Mutating an antibody Fv against a teleost protein

The target is "Chromosome 15 SCAF14367, whole genome shotgun sequence" from Teleostei, possibly one domain of it.

Target sequence: MEEANKLVGAGKKHLVMGKVVEAVNSLQEACGILAKTFGDTADECGEAFFWCGKALLDLARWEYLECFDFSVFNLEFRLLI

Starting heavy and light chains, each numbered sequentially: VH: QVQLQESGPGLVAPSQSLSITCTVSGFPLRLYEVNWVRQPPGKGLEWLGMIFGNGRLLYNSALKSRLSISKDNSKSQVFLKMNSLHTDDTARYYCARETHDAFDYWGQGTTLTVSS VL: DIVLTQSPASLSASVGETVTITCRASGNIEFDLAWYQQKQGKSPQLLVYYADMLADGVPSRFSGSGSGTQYSLKINSLQPDDFGSYYCQHEDFDAVTFGGGTKLEIK

Backbone model:
């Protein structure tokens, strides 16, 4: 629980800073911990899922705007690291 | 395997400019932050600046007027330039990859001596 | 800007002892603190991130703790290889800051 809260805080800070990949990584890890602990439909997961969704949208927008080079569209691999 | 390696001129006269290149492998520069840190002989670590995956820049405010950081994502290179060198700029210069707001991989560093 | 103050600046200890190094921040840094070890002539190596999370490959005799403005690195059962310098580090929104360092010497 404390680890998940720390990761949510880190992810939100990363979003503000523009560290989009770090934000996704921190928030996805937090979501996984919370979902495992409380179930993925529990109220306790709501904030983490919201910020995780926002981080994923920001990453997708950044990858799209970065260029029209297919090397930057390896999004699934990047999001899983 | 993640690696970073700095290369620079070694010895430079005062008032001249420094250019150091950080060549990285094992991770894409477009997704990771890279930081520059220096260490004068016998002294502690001093952060110089960073370039974000998306190209955003931050600089140490005390040095900002003399520093320029840039990168070439396709060549996996990050560049540090510093103008108007003083003897106080004598130090070992490192580049480092950032993860978890910390520096998990460092280059071996390159020594700059500023001597008249 | 956040200022990190490490204490002590230097410390002598024997192999087998337990030591604690502290890092005080000028404002609340919300667990966002890292610790590094630097051996003579080598690059720094990450020990701890997010105050208490051990980096990969770091022995469990190292541990980080703290909250708010007060953070500590504890080294249990010192080994000969642990002597060197230790630095704390924080990343704020506009700057990265290192503590002044703690030199750990053999007694």
């Amino acid at each position: 629980m404390e680890e998940a809260n720390k990761l949510v805080g880190a992810g939100k800070k990363h979003l503000v800073m523009g560290k989009v990949v770090e934000a996704v990584n921190s928030l996805q890890e937090a979501c996984g911990i919370l979902a495992k602990t409380f179930g993925d439909t529990a109220d306790e997961c709501g904030e983490a899922f919201f910020w995780c969704g926002k981080a994923l949208l920001d990453l997708a927008r950044w990858e799209y705007l970065e260029c029209f080079d297919f090397s930057v569209f390896n999004l699934e691999f990047r999001l899983l690291i | 395997q993640v690696q970073l390696q700095e290369s620079g001129p070694g010895l430079v006269a005062p008032s001249q400019s420094l250019s150091i290149t950080c060549t990285v492998s094992g991770f894409p520069l477009r997704l990771y932050e890279v930081n520059w840190v220096r260490q004068p002989p016998g002294k502690g670590l001093e952060w110089l600046g960073m370039i974000f995956g998306n190209g955003r820049l931050l600089y140490n405010s005390a040095l900002k007027s003399r520093l320029s950081i840039s990168k070439d994502n396709s060549k996996s290179q990050v560049f540090l330039k510093m103008n108007s060198l003083h003897t106080d700029d004598t130090a070992r210069y490192y580049c480092a990859r950032e993860t978890h707001d910390a520096f998990d991989y460092w280059g071996q560093g390159t020594t700059l001596t500023v001597s008249s | 800007d956040i200022v990190l103050t490490q204490s002590p600046a230097s410390l002598s200890a024997s192999v087998g002892e337990t030591v604690t190094i502290t890092c005080r921040a000028s404002g609340n840094i919300e667990f966002d603190l890292a610790w590094y070890q630097q051996k003579q002539g080598k690059s720094p190596q990450l020990l701890v991130y997010y105050a208490d999370m051990l980096a990969d490959g770091v022995p469990s005799r190292f541990s980080g703790s703290g909250s708010g403005t007060q953070y500590s690195l504890k080294i249990n059962s010192l080994q000969p290889d642990d002597f060197g310098s230790y630095y704390c580090q924080h990343e704020d929104f506009d700057a990265v800051t290192f503590g002044g360092g703690t030199k750990l010497e053999i007694k």

All structures and effects described here are computed predictions, not measurements, and real binding may differ.

1. What does heavy D101N, in CDR-H3, do to the starting design, our first parent? Predicted binding is about unchanged, so the parent stays. The aspartate rests against target H14, hydrogen-bonds to it and forms a salt bridge with target K19. Uncharged asparagine offers only a hydrogen bond to target K19. However, light Y50 now hydrogen-bonds to target H14 and heavy T99 meets target E22, which may make up for the loss.

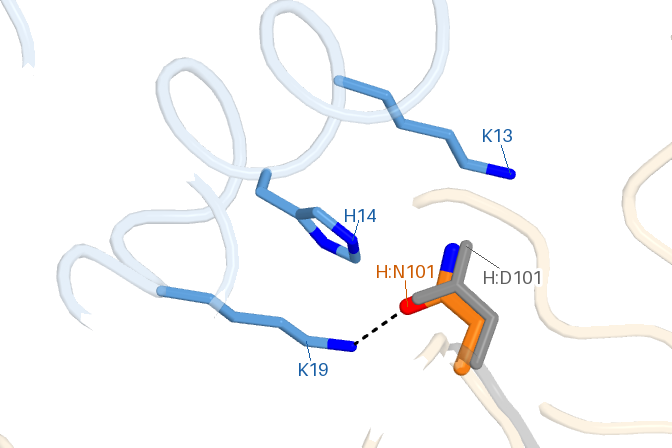
Heavy D101N, with the old side chain in gray, the new one in orange, and target K13, H14 and K19 in blue. Only one of the repeated predictions is pictured each time, with dashes for its possible hydrogen bonds; the description keeps to bonds found in a majority of the models.

2. How does heavy G53R, in CDR-H2, compare with the parent? Predicted affinity is lower, and the mutation is dropped. Glycine only grazes target W62, while arginine forms a salt bridge with target E22. Nearby, though, heavy R30 loses its salt bridge to target E63, heavy L31 leaves target V21, and heavy F52 leaves target M17. Accommodating the long side chain seems to cost more than the new charge pair returns.

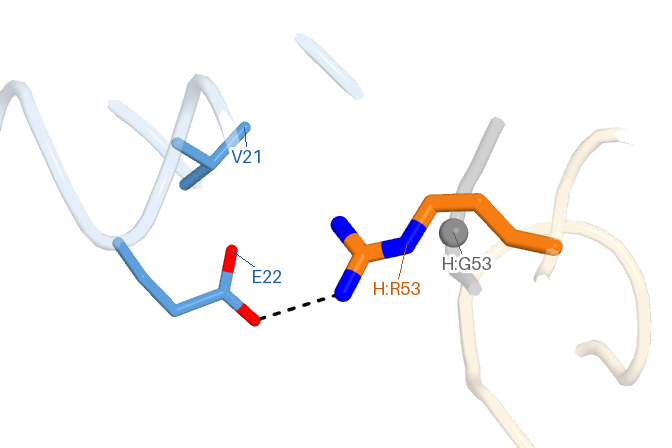
Heavy G53R with target V21 and E22.

3. What happens with heavy L31F + light Y50P, in CDR-H1 and CDR-L2? Predicted binding is greatly reduced, and the parent is kept. In the parent, heavy L31 touches target V21, while light Y50 lies against target K6, L7 and A10 and makes a backbone hydrogen bond with that lysine. The variant cannot be placed reliably, so its contacts are unknown. Losing the tyrosine's broad cover of a helix is a plausible cause, but the bulkier phenylalanine could also contribute.

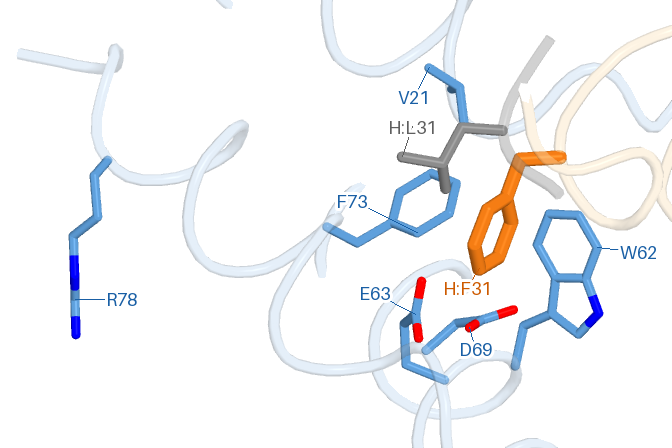
Heavy L31F with target residues including V21, W62 and E63.

4. What is the effect of enlarging an aromatic ring in CDR-H2 with heavy F52W? It is expected to hurt and is not kept. Tryptophan still sits against target M17 and K19, as phenylalanine does. Elsewhere, heavy D101 loses its salt bridge to target K19, and packing is lost between light Y50 and target K6 and between light F93 and target V16. Light M53 gains target L7, but on balance the larger ring appears to disturb the fit of both chains.

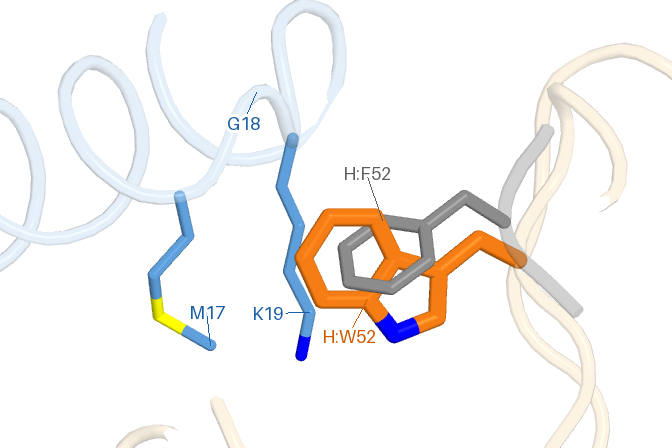
Heavy F52W beside target M17, G18 and K19.

5. And a small polar residue at the same position, heavy F52T? This is predicted to be strongly deleterious, so phenylalanine stays. No dependable bound arrangement emerges for the variant. Threonine is probably too short to replace the ring's nonpolar contact with target M17 and the hydrocarbon stem of target K19.

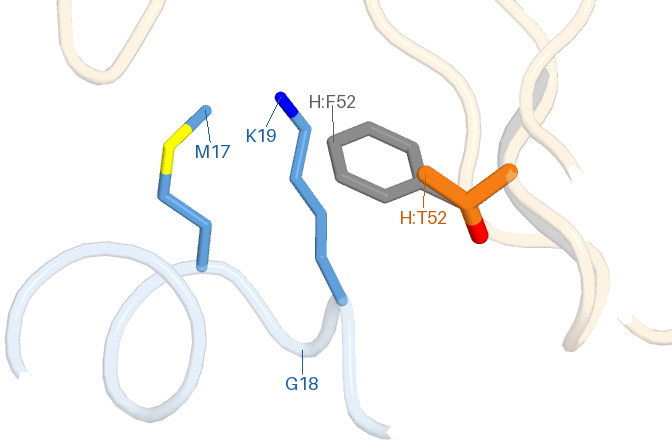
Heavy F52T laid onto the parent's pose, with target M17, G18 and K19.

6. How does heavy F52P fare? Predicted affinity is lower, and the parent stands. Proline makes no lasting contact with the target, and the Fv shifts. Heavy E33 gains a salt bridge to target K19 and contact with target E22, and heavy H100 trades its backbone hydrogen bond with target E22 for a hydrogen bond to target E29. The links from heavy R30 to target E63 and heavy R56 to target M17 break. Together, these substitutions suggest that the size and shape of phenylalanine help seat the Fv.

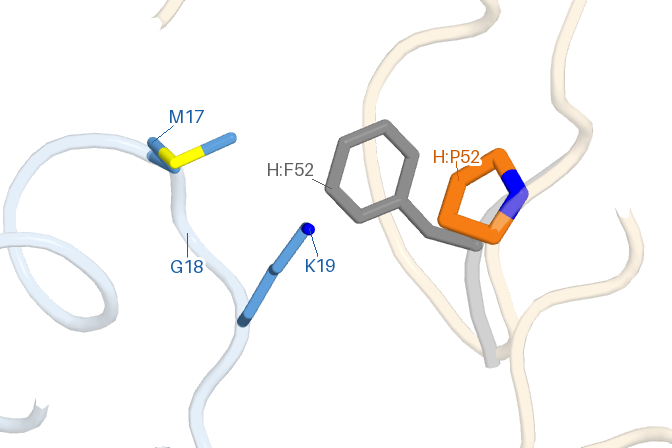
Heavy F52P shown with target M17, G18 and K19.

7. What does adding a methyl group to CDR-H2 through heavy G53A do? Predicted binding is improved, and this variant becomes the parent. The contacts do not explain the gain. Glycine brushes target W62, and alanine has no consistent partner here. Meanwhile, light Y50 loses its packing with target K6, and light D52 approaches the like-charged target E2. Alanine may steady the loop without the bulk of arginine, but that is conjecture.

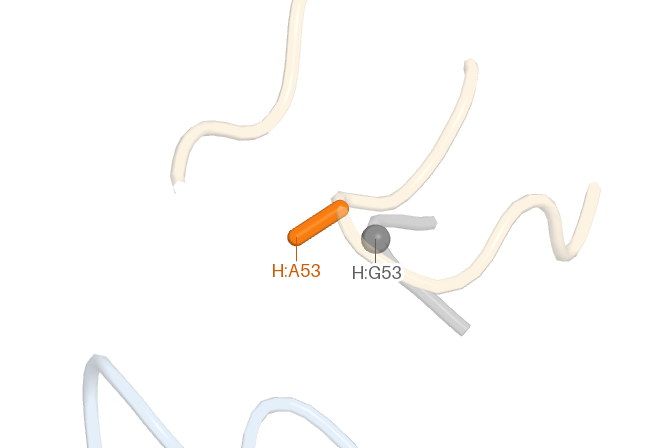
Heavy G53A, with no target residue near enough to draw.

8. What follows from heavy R56F, further along CDR-H2? The mutation is predicted to be deleterious and is left behind. Arginine donates a hydrogen bond to the backbone of target M17, where a helix gives way to a loop. Phenylalanine cannot make that bond and finds no stable contact in exchange. Helix ends often expose carbonyl oxygens, which may be why a long donor suits this spot.

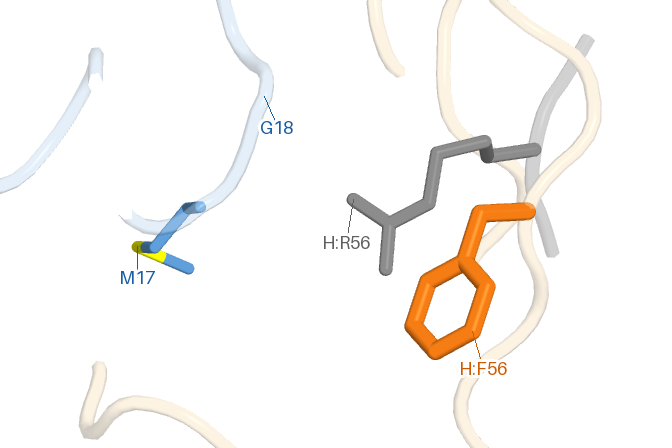
Heavy R56F with target M17 and G18.

9. How does heavy L31I + light D92G, in CDR-H1 and CDR-L3, compare? The pair is predicted to be neutral and is not adopted. Isoleucine settles against target V21, which leucine only skims in this parent. Light position 92 stays at the fringe of target K13 and M17 with or without a side chain, so its aspartate seems to add little. Light D52 also moves clear of target E2, with no evident net benefit.

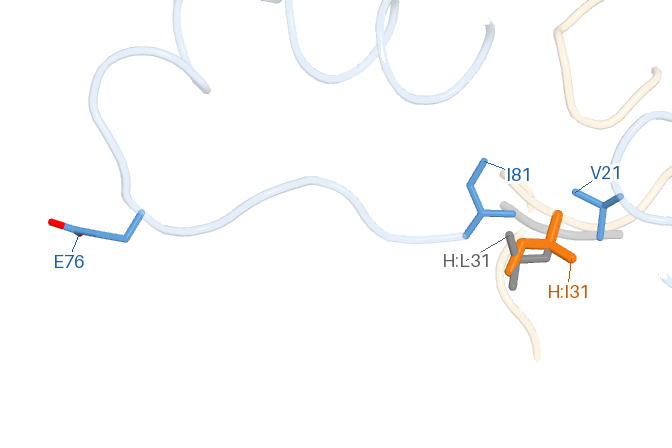
Heavy L31I with target V21, E76 and I81.

10. What about light Y50V + light D52G, both in CDR-L2? Predicted affinity is much lower, and the parent is retained. The variant has no trustworthy position on the target, so only the old contacts can guide us. Valine lacks the ring that covers target L7 and A10, and glycine removes the carboxylate that pairs with target K6. This loop probably anchors the light chain, although the effects of the two mutations cannot be separated.

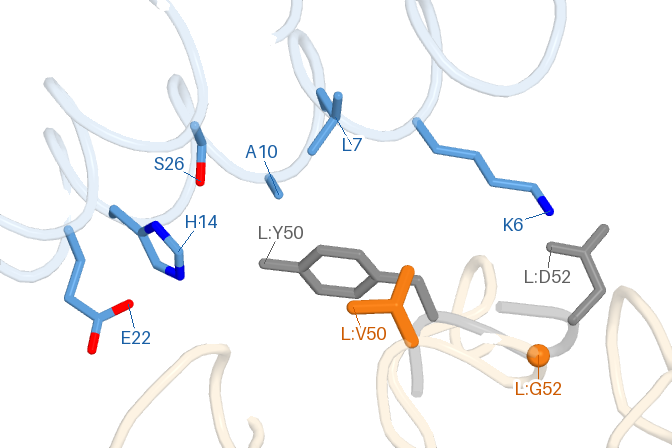
Light Y50V + light D52G with target residues including K6, L7 and A10.

11. What does heavy R30Q + heavy L31V do in CDR-H1? Predicted binding is essentially unchanged, and neither mutation is kept. Glutamine gives up the salt bridge to target E63 and only brushes target W62. Valine fits more closely against target V21 than leucine does, heavy T99 gains a hydrogen bond to target E22, and light Y50 regains its packing with target K6. Either the salt bridge is worth little or these gains offset its loss.

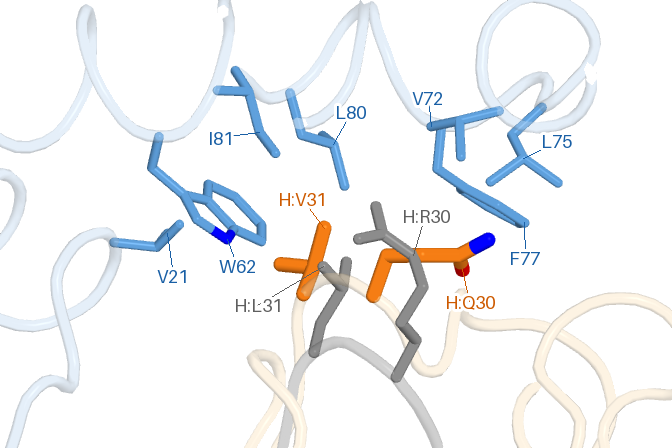
Heavy R30Q + heavy L31V with target residues including V21, W62 and V72.

12. What comes of replacing an amide with a ring in CDR-H2, as heavy N54F? Predicted affinity stays about level, so the parent remains. Asparagine leans on target W62, whereas phenylalanine reaches across a nonpolar patch of target V20, V21, L59 and W62. Heavy F52 also picks up target G18. The chemistry looks well matched, and the contacts do not show why the broader coverage brings no gain.

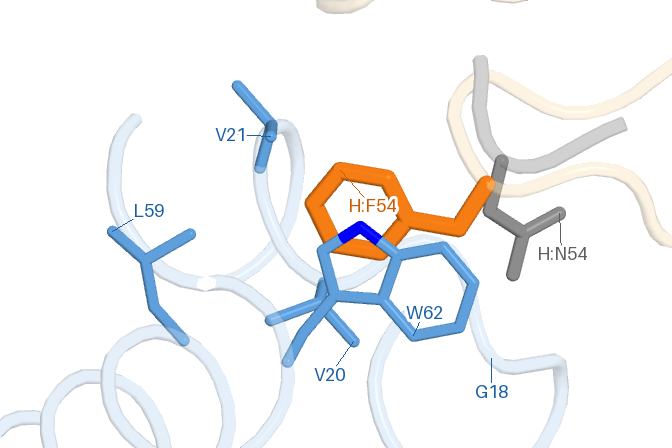
Heavy N54F with target G18, V20, V21, L59 and W62.

13. How does heavy L31I + heavy D101E turn out? The combination is expected to hurt and is discarded. Isoleucine again meets target V21, and glutamate preserves the aspartate's interactions with target H14 and K19, but heavy N54 loses contact with target W62. Because heavy L31I belongs to a neutral pair in variant 9, suspicion falls on the glutamate. Its extra length may make the same bonds harder to accommodate, though it is not tested alone.

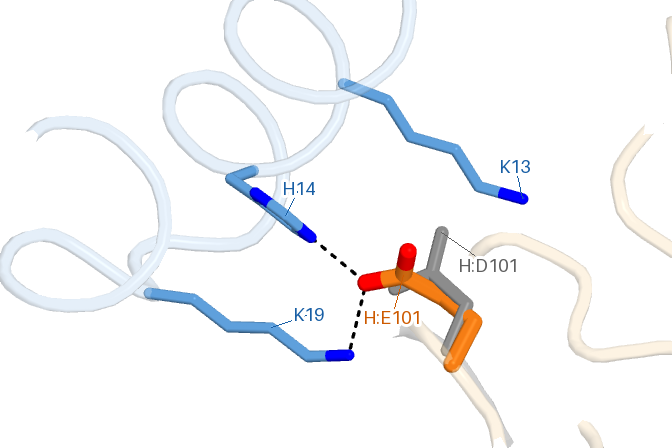
Heavy D101E beside target K13, H14 and K19.

14. What is the result of heavy L31P + light F93Y, in CDR-H1 and CDR-L3? Predicted affinity is higher, and both mutations pass into the new parent. Proline turns a glancing contact with target V21 into close packing, and neighboring heavy R30 now lies against target W62. Tyrosine covers target K13, V16 and M17 just as phenylalanine does, and light D52 is no longer close to target E2. Isoleucine and valine also reach target V21 without a net gain, so any benefit from proline may involve its rigid backbone. The credit could equally belong to the tyrosine, or to both.

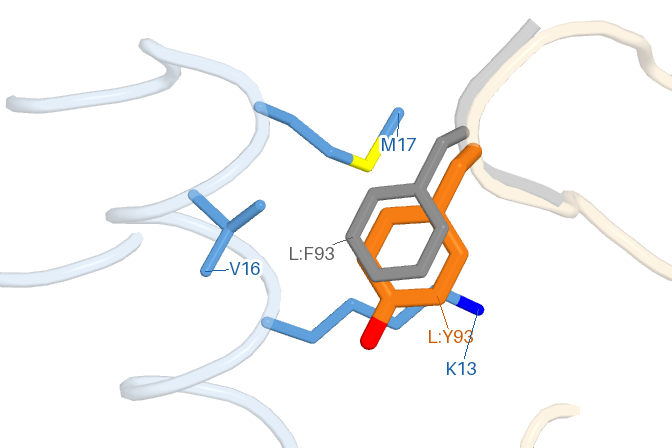
Light F93Y with target K13, V16 and M17.

15. What does heavy N54D + heavy D101S change? The pair is predicted to be neutral, and the parent carries on. Aspartate at heavy 54 loosens the contact with target W62, and serine at heavy 101 gives up the bonds to target H14 and K19. In return, heavy R56 hydrogen-bonds to the backbone of target G18, and light Y50 to target H14 and S26. As in variant 1, other polar groups seem able to compensate.

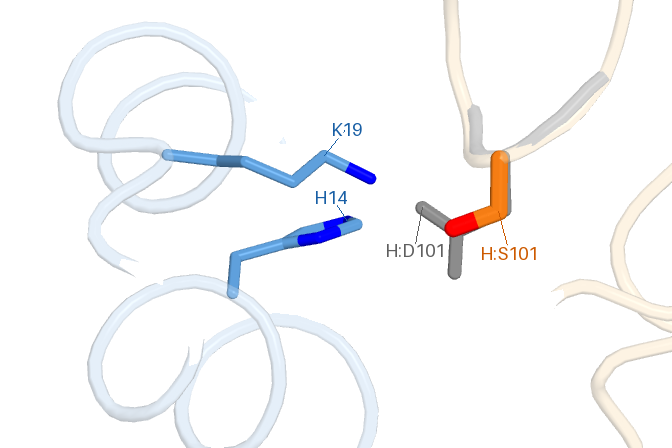
Heavy D101S with target H14 and K19.

16. How does heavy D101E + light D92Y compare with the parent? Predicted binding is reduced, so neither is adopted. Glutamate keeps the interactions with target H14 and K19 and adds packing and a salt bridge with target K13, while light Y50 gains a hydrogen bond to target H14. Tyrosine at light 92 remains as peripheral as the aspartate. These contacts do not account for the decline. Heavy D101E is shared with variant 13, which again suggests, without proving, that it is too long for the site.

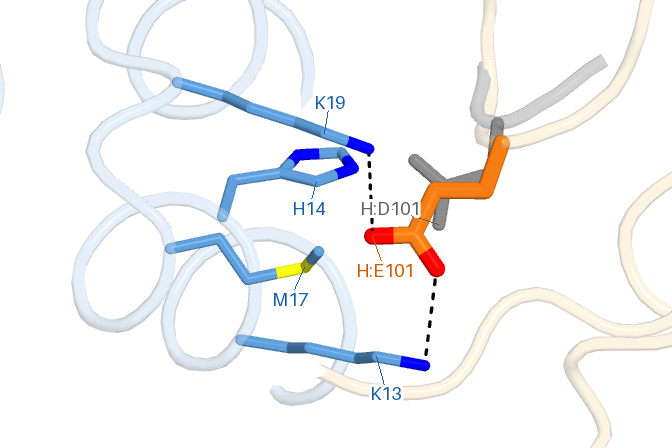
Heavy D101E with target K13, H14, M17 and K19.

17. What does heavy D101N do in the present parent? Predicted affinity is again about the same, and aspartate stays. Asparagine lets go of target H14 and replaces the salt bridge to target K19 with a hydrogen bond. Light Y50 once more bonds to target H14, and light M53 adds contact with target K6. A compact polar side chain appears to matter more here than a negative charge.

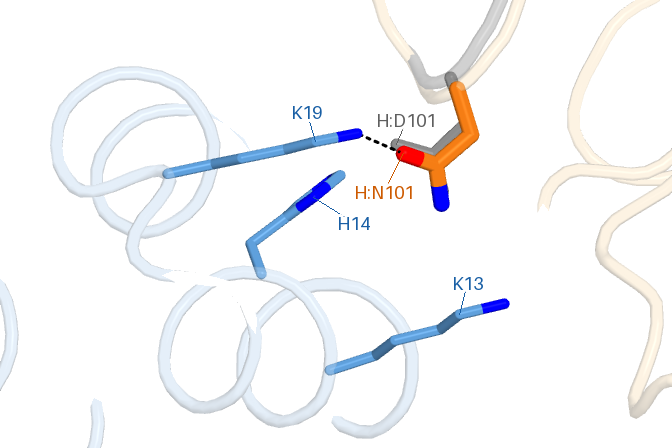
Heavy D101N shown with target K13, H14 and K19.

18. What happens with heavy F52L + light Y93D, in CDR-H2 and CDR-L3? Predicted binding is sharply reduced, and the parent is kept. Leucine scarcely reaches target M17 and K19, which the phenylalanine covers. Aspartate retains the tyrosine's contact with target M17 but loses target K13 and V16. Removing both rings from around the methionine probably strips away central nonpolar packing, although each mutation's share is unknown.

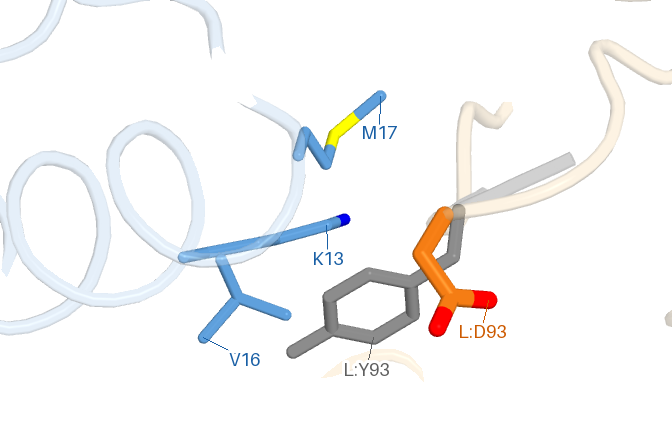
Light Y93D with target K13, V16 and M17.

The best design overall is variant 14, which carries heavy L31P + heavy G53A + light F93Y. Its predicted affinity is much higher than that of the starting design. Its interface, in which heavy A53 now rests against target W62, is modelled with moderate confidence.

Final sequences: VH: QVQLQESGPGLVAPSQSLSITCTVSGFPLRPYEVNWVRQPPGKGLEWLGMIFANGRLLYNSALKSRLSISKDNSKSQVFLKMNSLHTDDTARYYCARETHDAFDYWGQGTTLTVSS VL: DIVLTQSPASLSASVGETVTITCRASGNIEFDLAWYQQKQGKSPQLLVYYADMLADGVPSRFSGSGSGTQYSLKINSLQPDDFGSYYCQHEDYDAVTFGGGTKLEIK

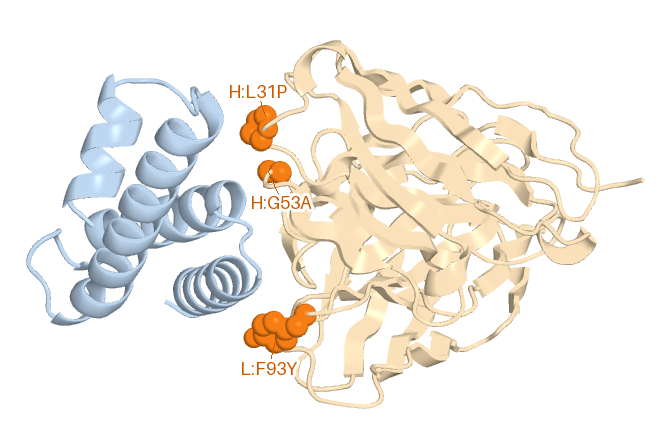
The whole final complex, with the target in pale blue, the binder in pale orange and the side chains that differ from the start as orange spheres.

What, then, does this target want from a binder? The predictions favor aromatic rings around target M17, with phenylalanine at heavy 52 and tyrosine or phenylalanine at light 93, plus a hydrogen-bond donor such as heavy R56 for the adjacent target backbone. They also favor keeping light Y50 and D52 together on the helix bearing target K6, L7 and A10. Acidic residues meet the other lysines, with light D32 at target K13 and heavy E98 and light E91 at target K19, though no variant tests these.

Near target V21 and W62, the predictions favor compact residues: alanine at heavy 53 and proline at heavy 31, the latter seen only alongside light F93Y. Heavy 101 accepts short polar side chains, and heavy 30, heavy 54 and light 92 tolerate some change. The predictions argue against replacing heavy F52, against arginine at heavy 53 or phenylalanine at heavy 56, and probably against glutamate at heavy 101. An added salt bridge or a wider nonpolar contact does not by itself raise predicted affinity, so each should be weighed against what happens to the rest of the interface.